Engineering a nanobody against a DUF982 protein

The target is a DUF982 domain-containing protein from Rhizobiaceae, with the sequence: MSARPFSPVWVTLPGRPPRRVDSAFEALECLMGGWPITTHSTYRRAVQACRDAIDGFVPATKAREAFLAAARTIGATTSTKPAKHHDIAAAARASKGAFDGIVQL

The starting binder is a nanobody, numbered sequentially rather than by an antibody scheme: EVQLQASGGGLVQAGGSLRLSCAASGRTYSIVITAWFRQAPGKEREFVTAIYGNGMPLSYTDSVKGRFTISRDNAKNTVYLEMNSLKPEDTAVYYCATAKSLLGARSLRPSSFDYWGQGTQVTVSS

Predicted complex (target, then binder):
């Protein structure tokens, strides 16, 4: 089983801290874990593309593209830049709201 | 990081039913797999069933197929085990455990699971 690395993305699911995803394996773990809505066709395509990339049938970039499409469908924010230290505490932002301007969508 | 609380055990007559709950708190978004294991007196812990974080059942051990159903309530971060048609051989301490990696789905052994709940006793009398 191969991780199938790709250019990193930081994905912020609703109500969760940003998570770095830089392989088809990690993308599949996101999709199979606590993904909020699994009924969209973009979700099914992302699961399949990640599995196919891990198995060596498609390039890792196909898994990355499919994963990002699934993330957009559920309203997750994505960025190609690392989250700042303050974004790790984004779950606590209800206290201040000070961290909302740095992560690019 | 993840704390698990298993509950719902008890004493039941053969043929009866119980529902176990495994409530997760902490970094629950990191959970990829939740599994139930059980340990009868004098035996090693054995795999019973597992579910992905997305609510899709992964697997059941043969001796419980058709009698046990695993499910997940996403809103409550809680996994359930509905146990029907209980038999005396189902008597055990039941543990829930979680894994952060899909590698846990390949082996389904206790060593593949990162966090463990305290057990809940299920006793099935004849």
């Amino acid at each position: 089983m191969s991780a199938r690395p790709f250019s990193p993305v930081w994905v912020t699911l609703p109500g969760r801290p940003p998570r770095r995803v830089d392989s088809a394996f990690e993308a599949l773990e996101c999709l199979m874990g606590g993904w909020p809505i699994t009924t969209h066709s973009t979700y099914r395509r992302a699961v399949q593309a990640c599995r196919d990339a891990i198995d060596g049938f498609v390039p890792a970039t196909k898994a990355r593209e499919a994963f990002l499409a699934a993330a957009r469908t559920i309203g997750a924010t994505t960025s190609t830049k690392p989250a700042k230290h303050h974004d790790i505490a984004a779950a606590a932002r209800a206290s201040k709201g000070a961290f909302d301007g740095i992560v690019q969508l | 990081e993840v704390q698990l609380q298993a509950s719902g055990g008890g004493l039941v007559q053969a043929g009866g039913s119980l529902r176990l709950s495994c409530a997760a708190s902490g970094r629950t978004y990191s959970i990829v797999i939740t599994a139930w294991f059980r340990q009868a007196p004098g035996k090693e812990r054995e795999f019973v069933t597992a579910i992905y974080g997305n609510g899709m059942p992964l697997s059941y051990t043969d001796s419980v197929k058709g009698r046990f159903t695993i499910s997940r309530d996403n809103a409550k971060n809680t996994v359930y085990l509905e146990m029907n048609s209980l038999k005396p051989e189902d008597t055990a301490v039941y543990y829930c455990a979680t894994a952060k990696s899909l590698l846990g789905a390949r082996s389904l052994r206790p060593s593949s699971f990162d966090y463990w709940g305290q057990g809940t006793q299920v006793t099935v009398s004849s």

All structures here are modeled, and every effect on binding is a prediction rather than a measurement.

The first mutant is V32M+Y52H+N54R. Binder V32, in CDR1, grazes target E29, M32 and G33. In CDR2, Y52 and N54 both rest against target M32, and N54 also makes backbone hydrogen bonds with M32 and G33 and a hydrogen bond to Y43. The predicted verdict is greatly reduced binding. The mutant has no reliable placement on the target, so its contacts are unknown. Arginine may be too long for the site of the compact asparagine, but any of the replacements could be responsible.

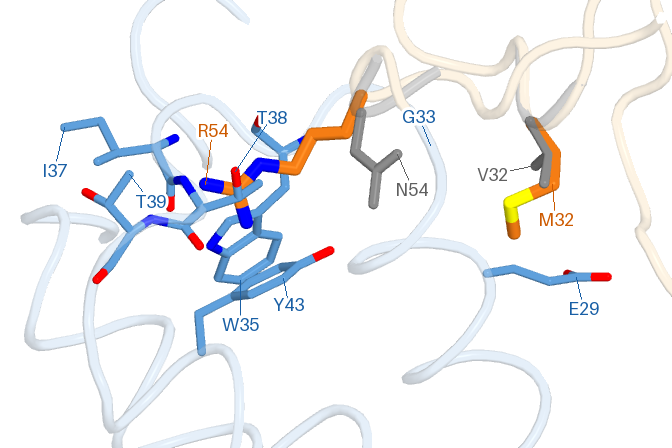
Binder N54R and V32M are laid onto the parent pose near target E29, G33 and Y43, with old side chains gray, new ones orange and target residues blue. Throughout, dashed lines are the polar contacts of just the one model drawn; a bond that most other predictions lack is treated as absent in the text.

G53L+N54W enlarges two adjacent CDR2 residues. Binder G53, like N54, hydrogen bonds through its backbone to the backbone of target M32. The computed outcome for engagement of the target is a large loss. No dependable complex emerges. Backbone pairing requires two chains to approach closely, which probably leaves little room for leucine and tryptophan.

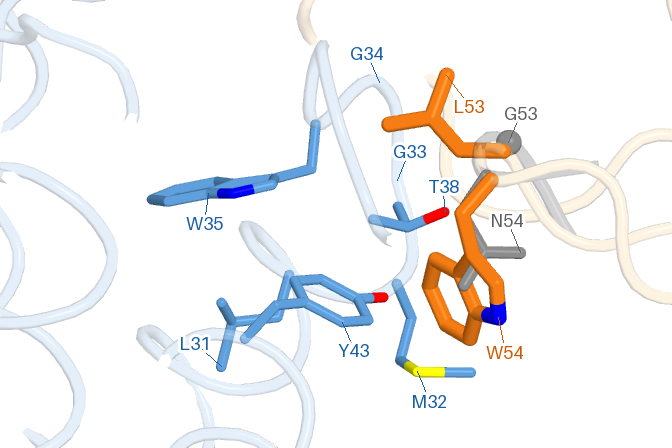
Binder N54W and G53L are laid onto the parent pose beside target M32, G33 and Y43.

Y29A+V32I alters CDR1, where binder Y29 lies against target R16 and P17 and V32 makes only light contact. For binding to the target, the pair is predicted to be very harmful. The model cannot settle on a bound arrangement. Alanine removes a ring well suited to stacking on arginine and proline, a plausible cause, although the larger isoleucine may contribute.

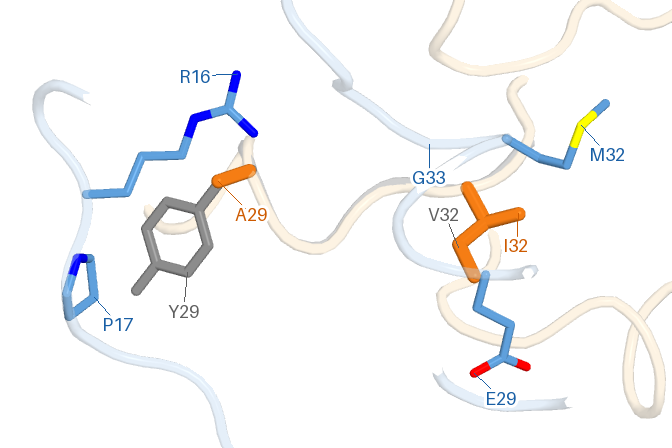
Binder Y29A and V32I are overlaid on the parent pose with target R16, P17 and M32.

Y29F+I31T changes the same tyrosine along with binder I31, which brushes target G33 and G34. The predicted result is a large loss of affinity. Again the placement is too uncertain to yield contacts. Keeping the aromatic ring is not enough here, suggesting that the tyrosine hydroxyl, the hydrophobic bulk of I31, or both are important.

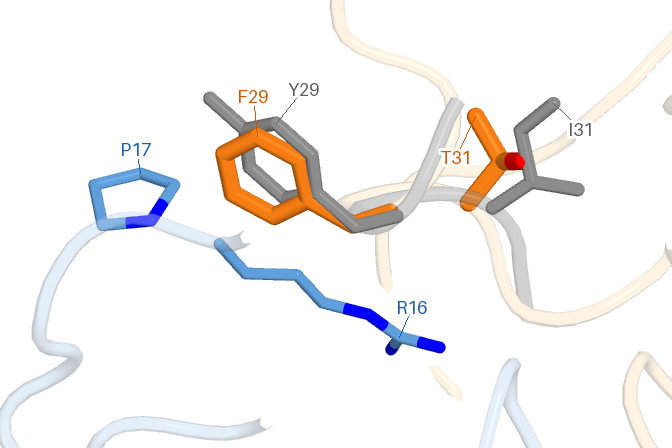
Binder Y29F and I31T are overlaid on the parent pose near target R16 and P17.

S30E puts a negative charge on a CDR1 position that has no persistent contact with the target. The modeled verdict is essentially unchanged binding. The binder shifts its pose, but the glutamate finds no steady partner either, which may be why it is tolerated. The starting design remains the parent sequence.

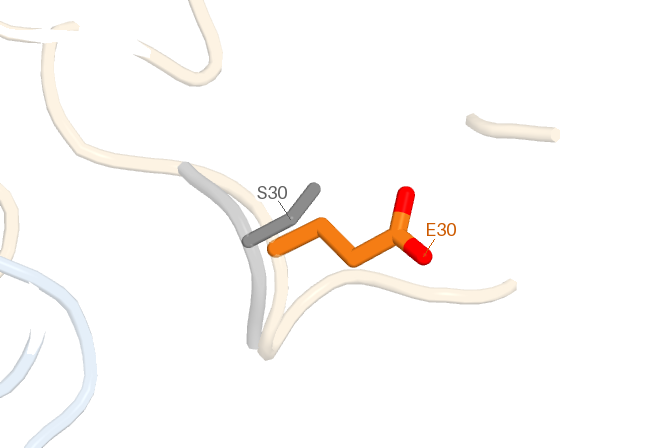
Binder S30E is shown with no target residue close enough to draw.

G53D+N54V+L103Y replaces the two CDR2 residues that pair with the target backbone, together with L103 in CDR3, which leans on target F25. The expected outcome for engagement is a severe loss. No trustworthy pose remains. Glycine and asparagine readily adopt turn conformations that valine disfavors, so the loop may be distorted, though the effect of L103Y cannot be separated.

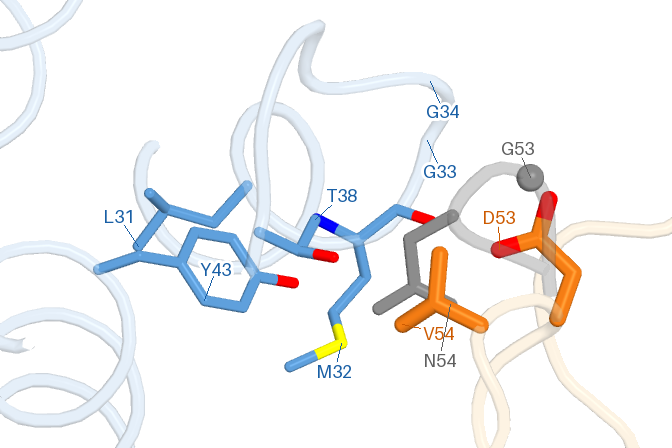
Binder N54V and G53D appear with target M32, G33 and Y43.

In Y29W+V32S+S101T, the ring lying against target R16 and P17 grows, the lightly engaged valine becomes polar, and binder S101, which hydrogen bonds to target E29, gains a methyl group. For binding, the combination is predicted to be strongly detrimental. Without a credible complex, there are no contacts to show which replacement does the damage.

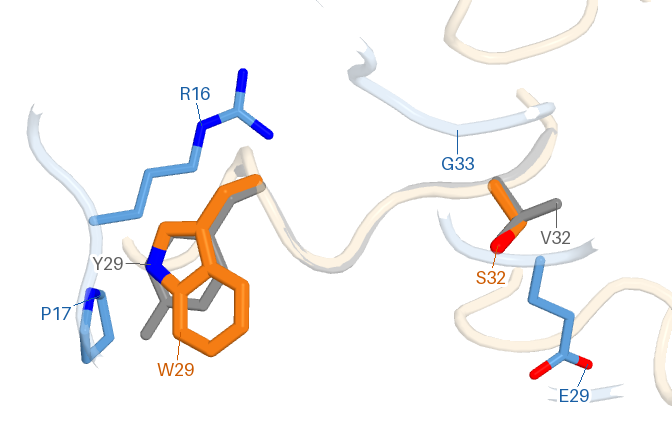
Binder Y29W and V32S are laid onto the parent pose near target R16, P17, E29 and G33.

K100Q+S107N changes two CDR3 residues. Binder K100 only skims target E29, and S107 has no regular partner. The predicted result is a gain of affinity, and this mutant becomes the parent sequence. Neither new amide touches the target consistently, so the contacts do not explain the gain, and neither replacement can be credited alone.

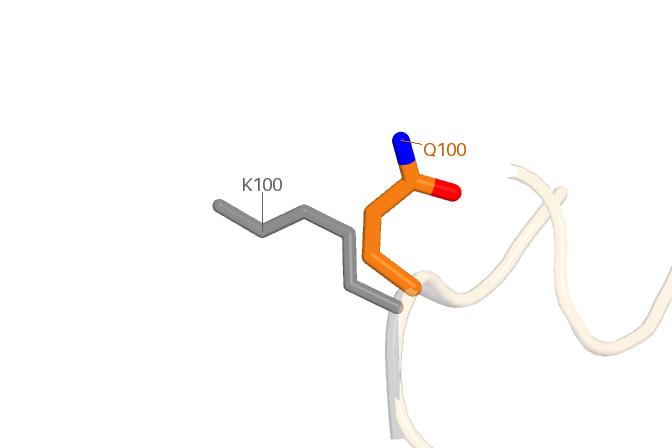
Binder K100Q is shown with no target residue within drawing distance.

M56E replaces a CDR2 methionine that makes glancing contact with target M32. The computed verdict is about the same binding, and the parent sequence stays. The new glutamate does form a salt bridge with target R51. Such a bridge may do little more than repay the cost of drawing two charged groups away from water.

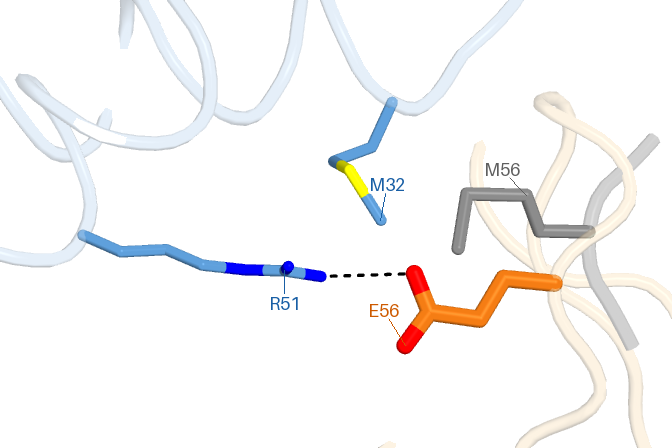
Binder M56E appears with target M32 and R51.

S30E+M56E+G104A combines both glutamates with an alanine in CDR3. In the parent sequence, S30 and G104 have no stable target contacts, while M56 grazes target M32. The predicted outcome for engagement is an improvement, and all three are carried forward. Binder E56 again pairs with target R51, E30 and A104 remain without steady partners, and binder L102 loses its packing against target M32. Alanine might stiffen CDR3, but G104A is not tested alone, and glutamates that make little difference separately could matter in combination.

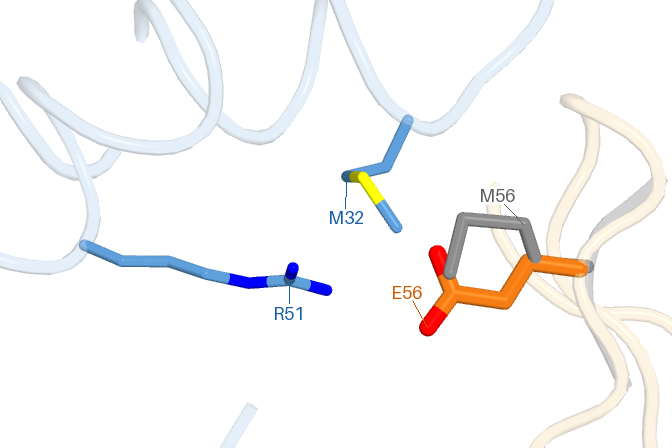
Binder M56E is shown near target M32 and R51, with the old binder laid onto the new pose.

G53D+R106I alters the glycine that pairs with the backbone of target M32 and a CDR3 arginine that, in this parent sequence, rests on target I102. For binding, the pair is computed to be very harmful. The binder can no longer be placed with confidence. Every mutant that gives position 53 a side chain fares badly, which suggests a need for glycine, although each carries other replacements too.

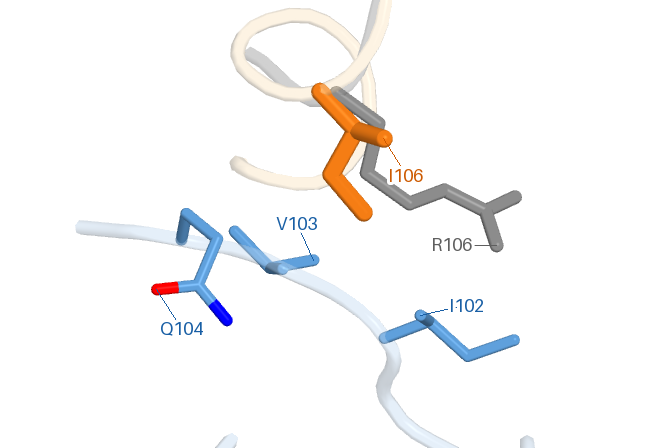
Binder R106I is laid onto the parent pose beside target I102, V103 and Q104.

S101R exchanges the CDR3 serine that hydrogen bonds to target E29 for a long, positively charged side chain. The predicted result is higher affinity, and the mutant becomes the parent sequence. The hydrogen bond disappears, and R101 only brushes target E29 and L105. The gain belongs to this single replacement, yet direct contacts do not account for it. Longer-range attraction to the acidic E29 is one possibility, though no salt bridge is seen.

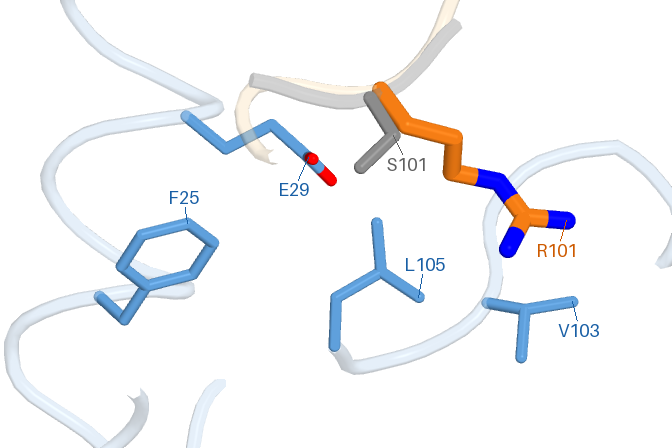
Binder S101R appears with target F25, E29, V103 and L105.

Y52V+R106M shrinks the binder tyrosine lying on target M32 and removes the charge of R106, which now lightly touches target M1, F25 and I54. The modeled verdict is much weaker binding. V52 still packs against target M32, but binder N54 stops doing so, and M106 holds no lasting contact. The broad ring may help seat CDR2 around the methionine, though losing the arginine could also be costly.

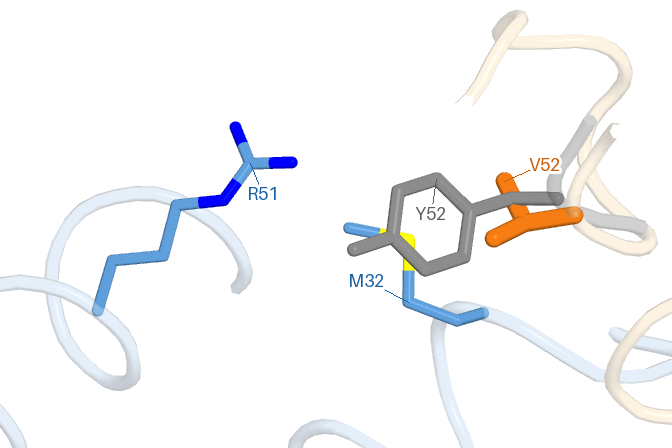
Binder Y52V appears with target M32 and R51.

V32L+E56F lengthens binder V32, which in the present parent sequence packs against target G33, and replaces the glutamate paired with target R51. The predicted outcome for engagement is a large loss. The pose shifts, with L32 meeting target E29 and M32, and F56 meeting target Y43. Binder N54 even gains hydrogen bonds to the backbone of target L31 and G33. New contacts therefore need not mean a better fit: leucine may displace the binder, and phenylalanine cannot keep the salt bridge.

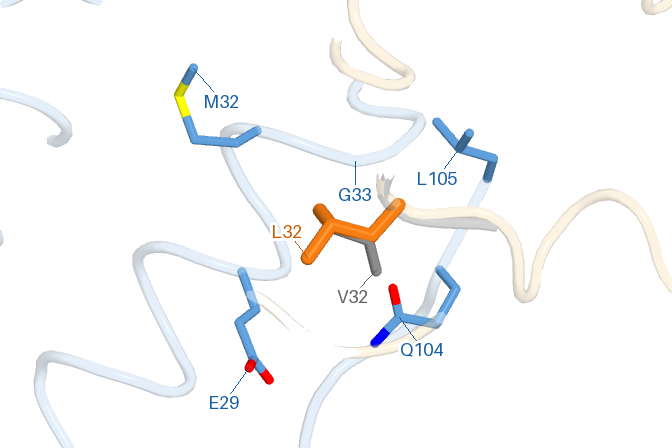
Binder V32L is shown near target E29, M32 and G33, with the old binder laid onto the new pose.

P57I+R101S replaces a CDR2 proline that has no steady target contact and returns R101, loosely touching target E29 and L105, to serine. For binding, the pair is expected to be harmful. S101 recovers its hydrogen bond to target E29, while binder V32 loses its packing on target G33. The decline agrees with the earlier advantage of arginine over serine, although removing proline may also loosen CDR2.

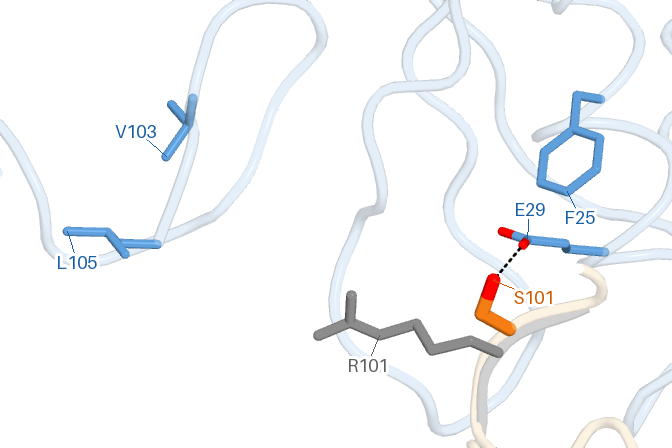
Binder R101S appears with target F25, E29, V103 and L105.

I31V+R101Y trims the CDR1 isoleucine that skims target G33 and G34 and puts an aromatic ring in place of the arginine near target E29 and L105. The predicted result is a steep drop in affinity. V31 keeps the same faint contacts, while Y101 grazes target E29, K96, G97 and F99. Loss of the positive charge would fit the other results at position 101, but the smaller valine may also support CDR1 less well.

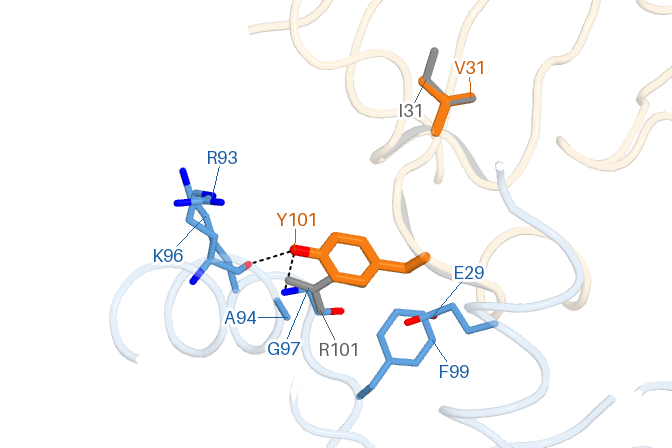
Binder R101Y and I31V are shown with target E29, K96, G97 and F99, with the old binder laid onto the new pose.

The best design is thus the parent sequence carrying S30E+M56E+K100Q+S101R+G104A+S107N. Its interface is modeled with confidence, and it is predicted to bind far better than the starting nanobody.

Its sequence is: EVQLQASGGGLVQAGGSLRLSCAASGRTYEIVITAWFRQAPGKEREFVTAIYGNGEPLSYTDSVKGRFTISRDNAKNTVYLEMNSLKPEDTAVYYCATAQRLLAARNLRPSSFDYWGQGTQVTVSS

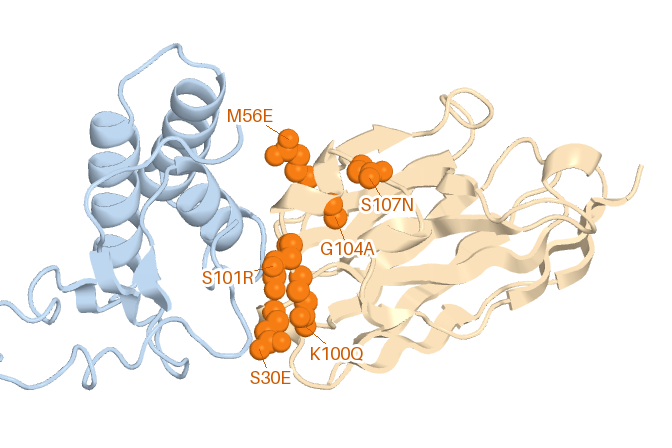
The whole final complex is shown with the target pale blue, the binder pale orange and side chains that differ from the start as orange spheres.

The predictions favor a binder that preserves its central contacts and varies the residues around them. In CDR2, this means tyrosine at 52 against target M32, glycine at 53 and asparagine at 54 to pair with that residue's backbone, and the hydrogen bond from N54 to target Y43. In CDR3, leucines at 102 and 103 cover target F25, with L102 also packing on target L28 and E29 and bonding to E29 through its backbone. In CDR1, tyrosine at 29 lies on target R16 and valine at 32 fits against target G33. These preferences rest on modeled contacts and on mutants with several replacements, and L102 itself is never varied.

At the margins, the predictions favor arginine at binder position 101, near target E29, and accept glutamate at 56 opposite target R51, although that salt bridge brings no clear gain alone. K100Q+S107N and S30E+M56E+G104A are supported only as sets. The predictions argue against adding bulk at binder positions 53 and 54, replacing the tyrosines at 29 and 52, or disturbing I31, V32 and R106, since every mutant that does so is computed to bind far more weakly.